# A minibinder against an Amycolatopsis STAS domain

The target was a STAS domain-containing protein from Amycolatopsis, and the sequence used may represent just one domain of it.

Target sequence: MTEDQWLPLSGSVVETIIQLHVRKEPGATVVSVEGEVDLLTAPRLAAVLTEQADGPAGLLVADLSTVDFFGAAGLEALAQAQRRAVRAGVSFRLVAGPQVRRLLSLLQSEQPLHVYESLAEAIG

Starting design, a 69-residue minibinder: PRYRYYGSWEIFERWFLDFALSYGLDYEEAKELVENYPEDVNEVLDRLPDYYRRRFIRMLRRKGLLEEV

The predicted pose of the binder on its target:
């Protein structure tokens, strides 16, 4: 039996709300996130990040610097990605602007997230 | 303008509280608002400052959950 979930939307609608771009950089896989991360779209974010969490570069970066909205549901997606990356021996780093940083500072996490102000810092 | 909400009130509350937390709005005030005006989307929207109200409306309209009437 399916868990009680809020109303699902079609895949095409989700893709108009959140855009995820995977890039392979020297020494890192970078997932750039645009649009809105919320109750509807966070599962898509989690899926993409966990899919990339055992890549050969040994570093996964989630670049959230250009999101329009990042809600609490997005934090679980990040935690899930962190757990997968730790299991795989892959470093997981986050680029986050003020909105995401504020949200992270208000919540306690059992697995700390490594947050950077820029992609260059996260990779470098 | 007035709005019609398509969905359960429980889901509206989850969207509203998630929104409030992300934007740094006072979470306890947000909880009280949705508790004091159950099922009354327009009363809740009217109590948001204009900046946040417009963004929250846009977010729900993009999902087909809110319609201007």
């Amino acid at each position: 039996m399916t868990e009680d979930q809020w109303l699902p939307l079609s895949g095409s609608v989700v893709e108009t709300i959140i855009q995820l771009h995977v890039r392979k950089e020297p020494g890192a896989t970078v997932v750039s996130v645009e649009g809105e991360v919320d109750l509807l779209t966070a599962p898509r974010l989690a899926a993409v990040l966990t899919e990339q969490a055992d890549g050969p570069a040994g570093l996964l970066v989630a670049d959230l610097s250009t999101v329009d909205f990042f809600g609490a549901a997005g934090l679980e997606a990040l935690a899930q990605a962190q757990r997968r990356a730790v299991r795989a021996g892959v470093s997981f780093r986050l680029v986050a602007g003020p909105q995401v940083r504020r949200l992270l500072s208000l919540l306690q996490s059992e697995q700390p997230l490594h947050v950077y102000e820029s992609l260059a810092e996260a990779i470098g | 303008p007035r709005y019609r909400y398509y969905g359960s009130w429980e889901i509206f509350e989850r969207w509203f509280l998630d929104f409030a937390l992300s934007y740094g709005l006072d979470y306890e005030e947000a909880k009280e608002l949705v508790e004091n005006y159950p099922e009354d989307v327009n009363e809740v929207l009217d109590r948001l400052p204009d900046y946040y109200r417009r963004r929250f409306i846009r977010m729900l309209r993009r999902k087909g959950l809110l319609e201007e009437v």

The site centred on the target's D68–G71 loop. To one side lay loop residues E36, D38, L39 and L40, and to the other a helix bearing Q99, R102 and L103. The binder met this surface with its helices 1 and 4. All structures and binding outcomes here were computed, and none was measured. Each variant was made from the best design so far and compared with it.

## Helix 1 contacts and a position in helix 3

The first change was Y23W, in binder helix 1, where the tyrosine packed on target F69. Predicted affinity fell, and the starting design was retained. The variant had no reliable placement on the target, perhaps because the larger indole did not fit the tyrosine's space.

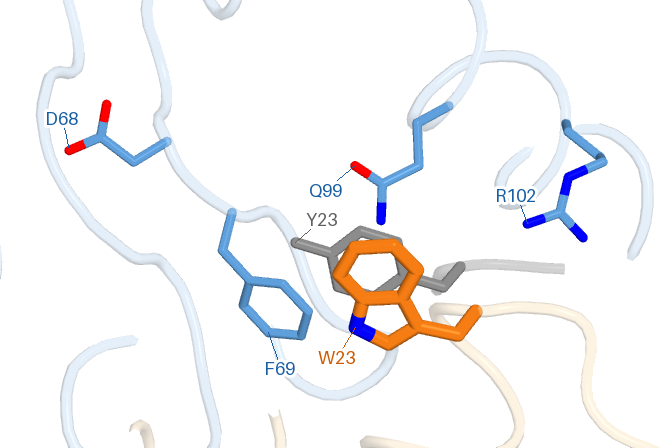
Y23W near target D68, F69, Q99 and R102, with the old side chain gray, the new one orange and target residues blue. Each close-up shows one of several predicted models, with close polar atoms joined by dashes; the text goes by what most predictions agree on, which may be fewer bonds.

R14G removed a helix 1 side chain that only grazed target W6 and L39. This variant was inferior by the score and was dropped. Its binding mode was uncertain. With so little contact to lose, the cost may have come from glycine's tendency to destabilize helices.

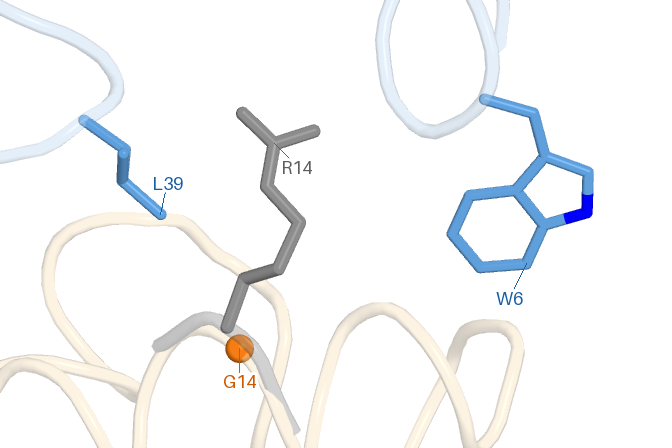
R14G beside target W6 and L39.

In binder helix 3, N42D altered a residue with no consistent target contact. Predicted affinity held about level, so N42 stayed. The aspartate made no steady contact either. Elsewhere, binder D18 traded its contacts with target A72 for packing on L39, binder R62 gained packing on target E36, and binder F19 left target F69, with no net benefit.

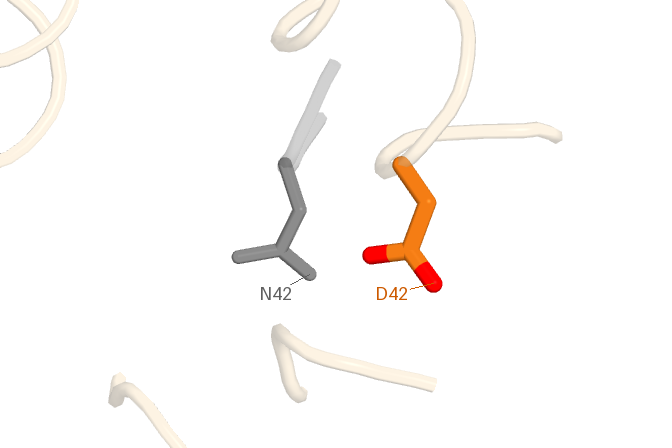
N42D, with no target residue close enough to draw.

F19N replaced a helix 1 ring that rested against target F69. Predicted affinity dropped, and the change was discarded. No dependable complex emerged. A small polar amide is probably a poor substitute for a phenyl ring, whether against the target or within the binder's own fold.

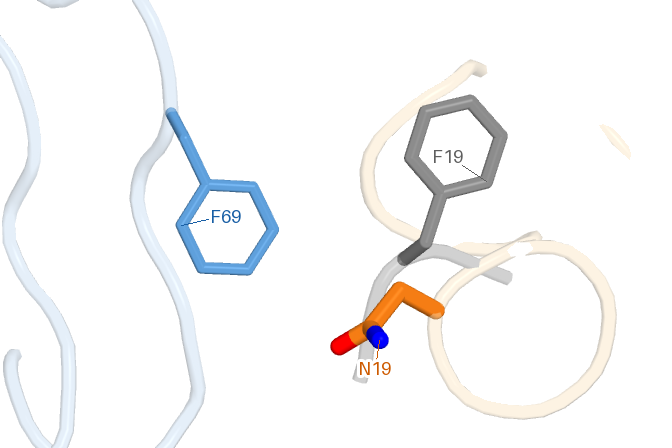
F19N next to target F69.

L21S changed the helix 1 leucine that packed on target L103. By the score it was inferior, and L21 remained. The variant could not be placed with confidence. Serine offers less nonpolar surface and favors helices less, and either could have mattered.

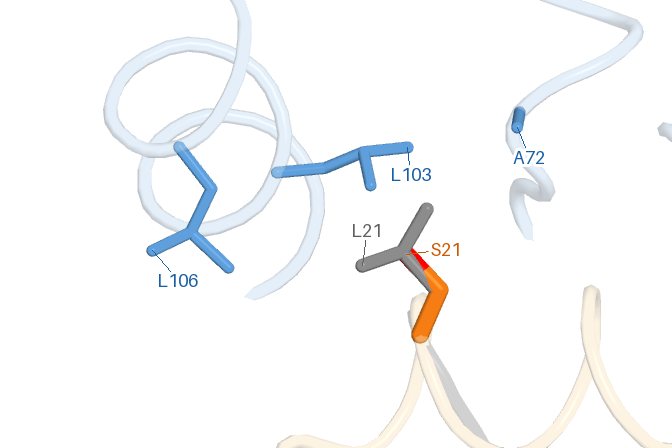
L21S, laid onto the earlier design's pose, near target A72, L103 and L106.

## Position 22 and the target's central loop

S22K changed a helix 1 serine that packed on target F69 and hydrogen-bonded to target Q99 and the F70 backbone, while its own backbone bonded to target R102. Predicted affinity fell, so serine stayed. The pose was unresolved, possibly because lysine brought a charge into a partly nonpolar spot that would shield it from water.

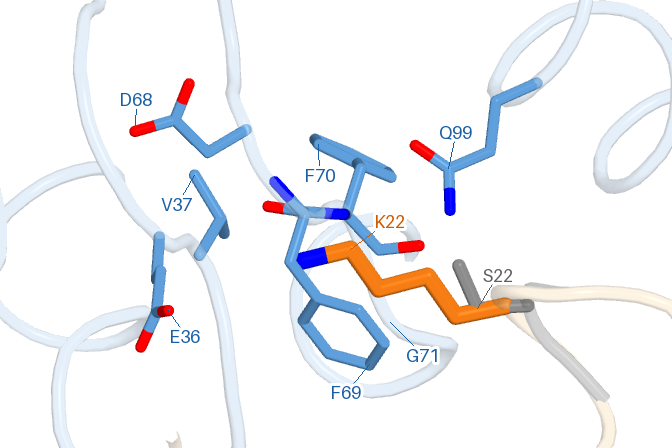
S22K, laid onto the earlier design's pose, among target E36, V37, D68, F69, F70, G71 and Q99.

S22W replaced the same serine, with its contacts to target F69, F70, Q99 and R102. Predicted affinity rose sharply, and this became the best design so far. The tryptophan packed on target D68, F69, F70, Q99, V100 and L103. It hydrogen-bonded to the D68 backbone and, through its own backbone, to Q99. Binder D18 gained packing on target F69 as binder F19 lost it, and binder R62 lost its bond to the target T16 backbone. The indole likely filled room that serine left empty between loop and helix, with its NH supplying a polar anchor.

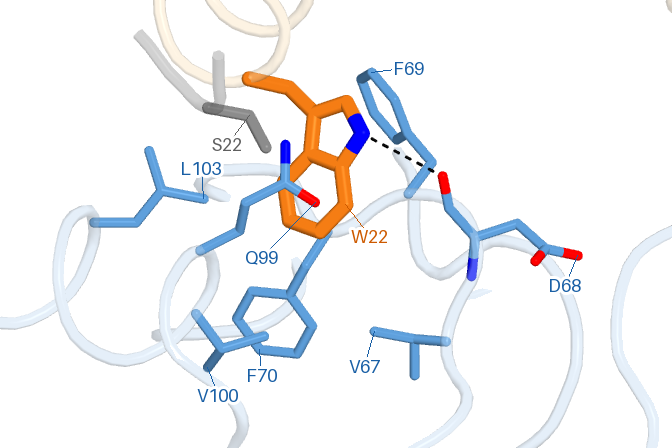
S22W among target V67, D68, F69, F70, Q99, V100 and L103.

## Helix 4 and the interface margins

K63R, in binder helix 4, replaced a lysine that packed on target I17 and L40 and formed salt bridges with target E36 and D38. The variant was superior by the score and was carried forward. Arginine kept the same partners. Neighbouring binder R62 regained its bond to the target T16 backbone and packed on I17, while binder Y23 lost contact with target F69. The broad guanidinium group may have suited the acidic pair and helped seat helix 4.

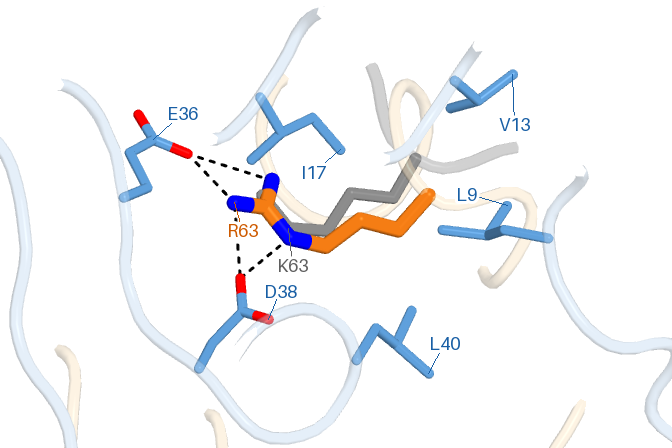
K63R near target L9, V13, I17, E36, D38 and L40.

R4L lay in binder strand 1, where arginine had no lasting contact with the target. The score was essentially unchanged, and R4 was kept. Leucine made no lasting contact either, as expected for a position outside the interface.

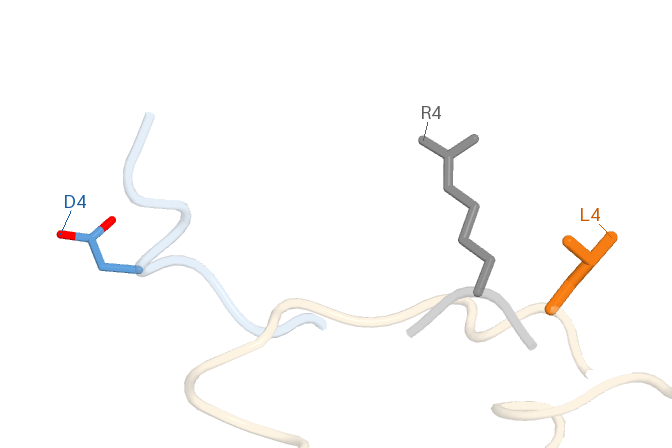
Binder change R4L near target D4.

R14K exchanged one basic residue for another in helix 1, where the arginine now packed on target L39. Predicted affinity hardly moved, and the change was not adopted. Lysine also packed on L39, and binder Y6 picked up contact with target W6. Unlike glycine, both residues have long, helix-friendly side chains, which may be all this position needed.

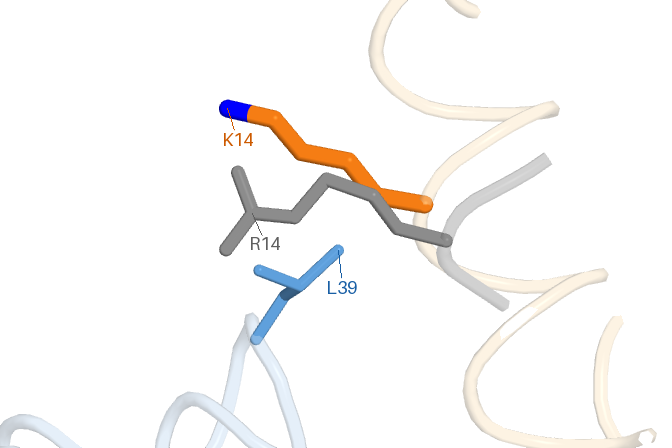
R14K against target L39.

R62L removed a helix 4 arginine that bonded to the target T16 backbone and packed on I17. The variant was about equal by the score, leaving R62 in place. Leucine merely brushed target V13, so the arginine's contacts apparently contributed little.

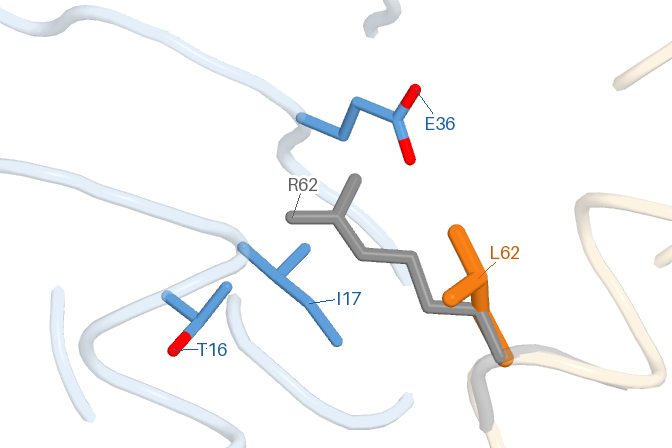
R62L near target T16, I17 and E36.

## Position 18 and the start of a target helix

D18E lengthened a helix 1 aspartate that packed on target F69, G71 and A72 and hydrogen-bonded to the A72 backbone. Predicted affinity declined, and aspartate was retained. Glutamate still packed on G71 and A72 but lost the hydrogen bond and the F69 contact. A72 begins a target helix, where exposed backbone NH groups suit a carboxylate, and the extra methylene probably spoiled the geometry.

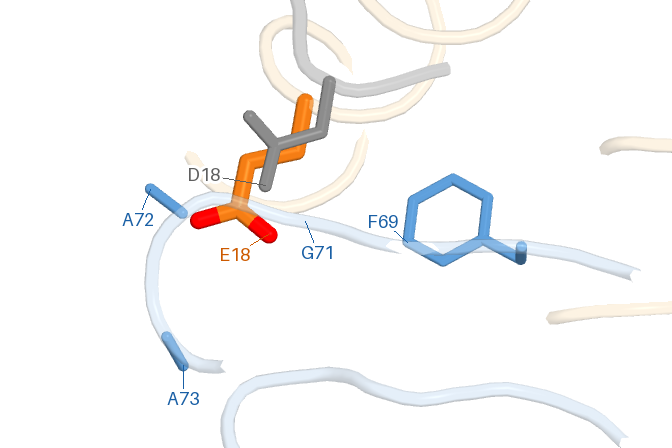
D18E beside target F69, G71, A72 and A73.

D18Y put an aromatic ring in place of that aspartate, which lay against target F69, G71 and A72. The variant was far inferior by the score and was rejected. No credible pose was found. Tyrosine lacks the carboxylate and was probably too bulky for so close an approach to the target backbone.

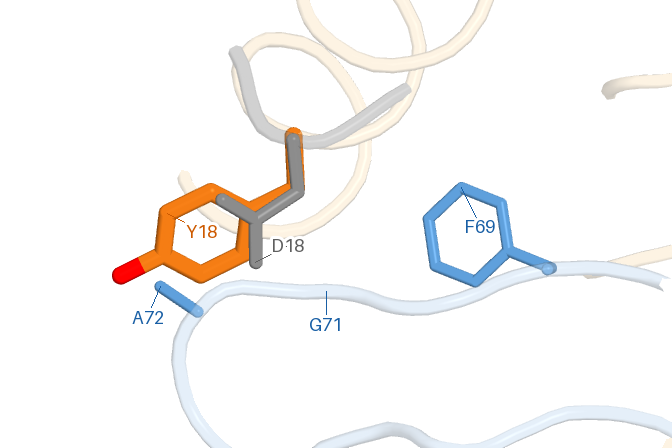
D18Y beside target F69, G71 and A72.

## The surface around target D38 and L40

R63H replaced the helix 4 arginine that bridged to target E36 and D38 and packed on I17 and L40. Predicted affinity stayed much the same, and R63 was kept. Histidine packed on target L9, I17, D38 and L40 and hydrogen-bonded to D38. These contacts seemingly made up for the salt bridges, suggesting that a full positive charge was not required.

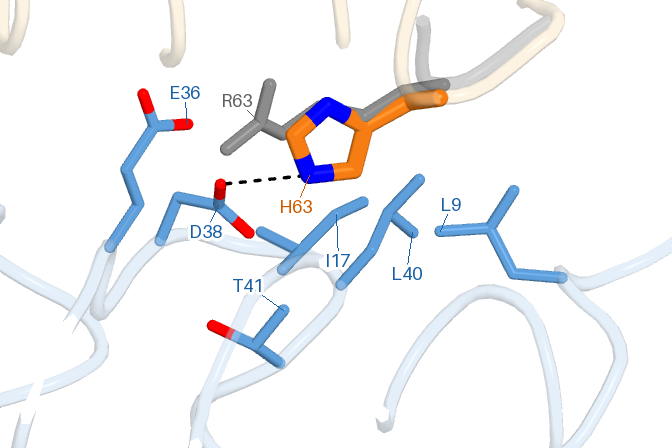
R63H among target L9, I17, E36, D38, L40 and T41.

W15F reduced the size of a helix 1 aromatic that lay on target D38, L39 and L40. Predicted affinity rose, making this the best design so far. Phenylalanine touched the same residues, so the contacts do not explain the gain. The smaller ring may simply have fitted more easily.

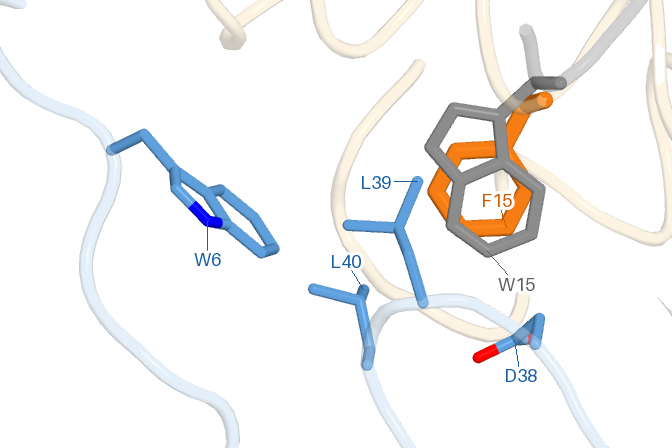
W15F near target W6, D38, L39 and L40.

## The end of helix 1 and target Q99 and R102

G24Y added a side chain in the binder loop after helix 1, where glycine only skimmed target R102. The score showed no real difference, and glycine stayed. Tyrosine packed on target Q99 and R102, but binder W22 lost its backbone hydrogen bond to R102, so the effects may have cancelled.

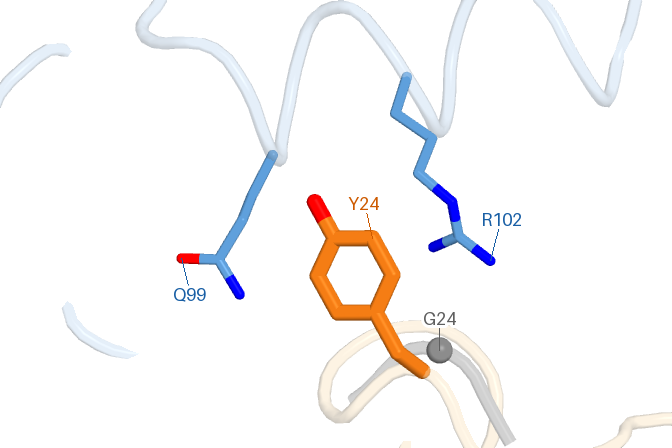
G24Y next to target Q99 and R102.

W22L replaced the tryptophan that packed on target D68, F69, F70, Q99 and V100, bonded to the D68 backbone, and bonded through its own backbone to Q99 and R102. Predicted affinity fell steeply, and W22 was retained. Leucine kept only the packing on F69 and Q99 and the backbone bond to R102. Hydrophobicity alone was apparently not enough without the indole's reach and hydrogen-bond donor.

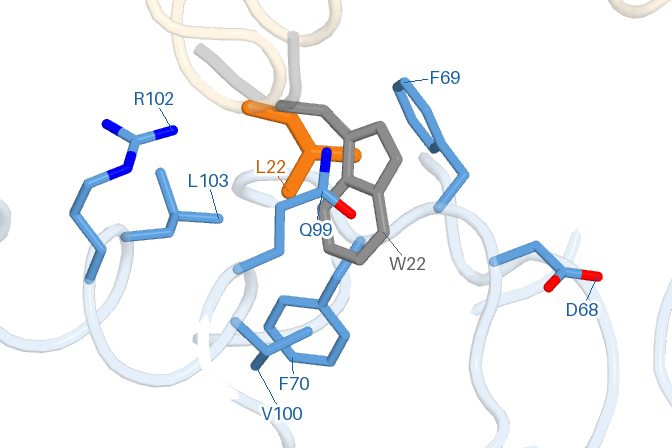
W22L among target D68, F69, F70, Q99, V100, R102 and L103.

L21G stripped the side chain from a helix 1 residue whose steady contact was now a backbone hydrogen bond to target R102. It was inferior by the score and was set aside. Glycine barely reached R102, although binder W22 gained packing on target V67. As with serine here, a less stable helix or lost nonpolar surface could account for the decline.

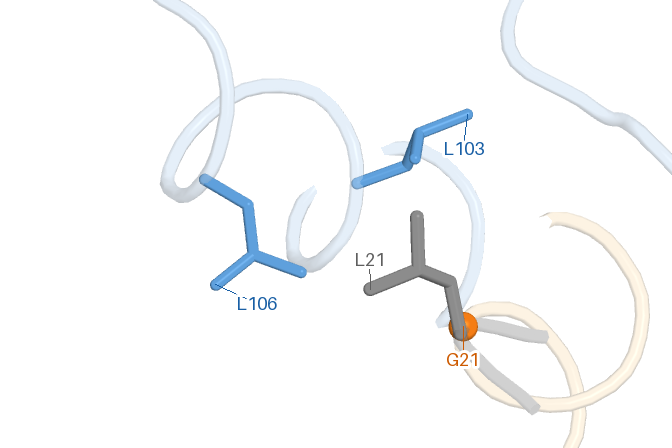
L21G near target L103 and L106.

## The resulting interface

The best design overall carried W15F/S22W/K63R. It was far superior to the start by the score, and its interface was predicted with confidence.

Final design: PRYRYYGSWEIFERFFLDFALWYGLDYEEAKELVENYPEDVNEVLDRLPDYYRRRFIRMLRRRGLLEEV

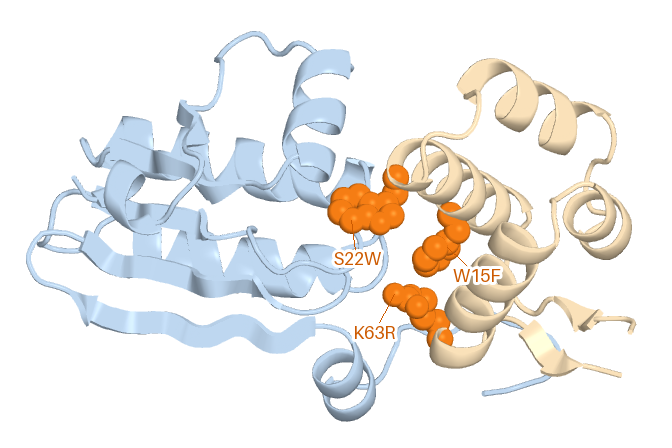
The final complex, with the target pale blue, the binder pale orange and side chains that differ from the start as orange spheres.

The predictions favored a binder anchored by helix 1. Above all, they favored tryptophan at binder position 22, packing between the target's D68–F70 loop and Q99 and V100 while bonding to the D68 backbone. They also preferred a short aspartate at binder position 18 for the target A72 backbone, phenylalanine over tryptophan at 15 for target D38–L40, and phenylalanine at 19 beside target F69. Leucine at binder position 21 and a long side chain at 14 appeared to support this helix.

On helix 4, they favored arginine over lysine at binder position 63, facing target E36, D38, I17 and L40, with histidine about as good as arginine. Binder positions 4, 24, 42 and 62 tolerated the substitutions tried. The changes to avoid, by these predictions, were glycine at 14 or 21, small polar residues at 19 or 21, longer or bulkier residues at 18, lysine or leucine at 22, and tryptophan at 23.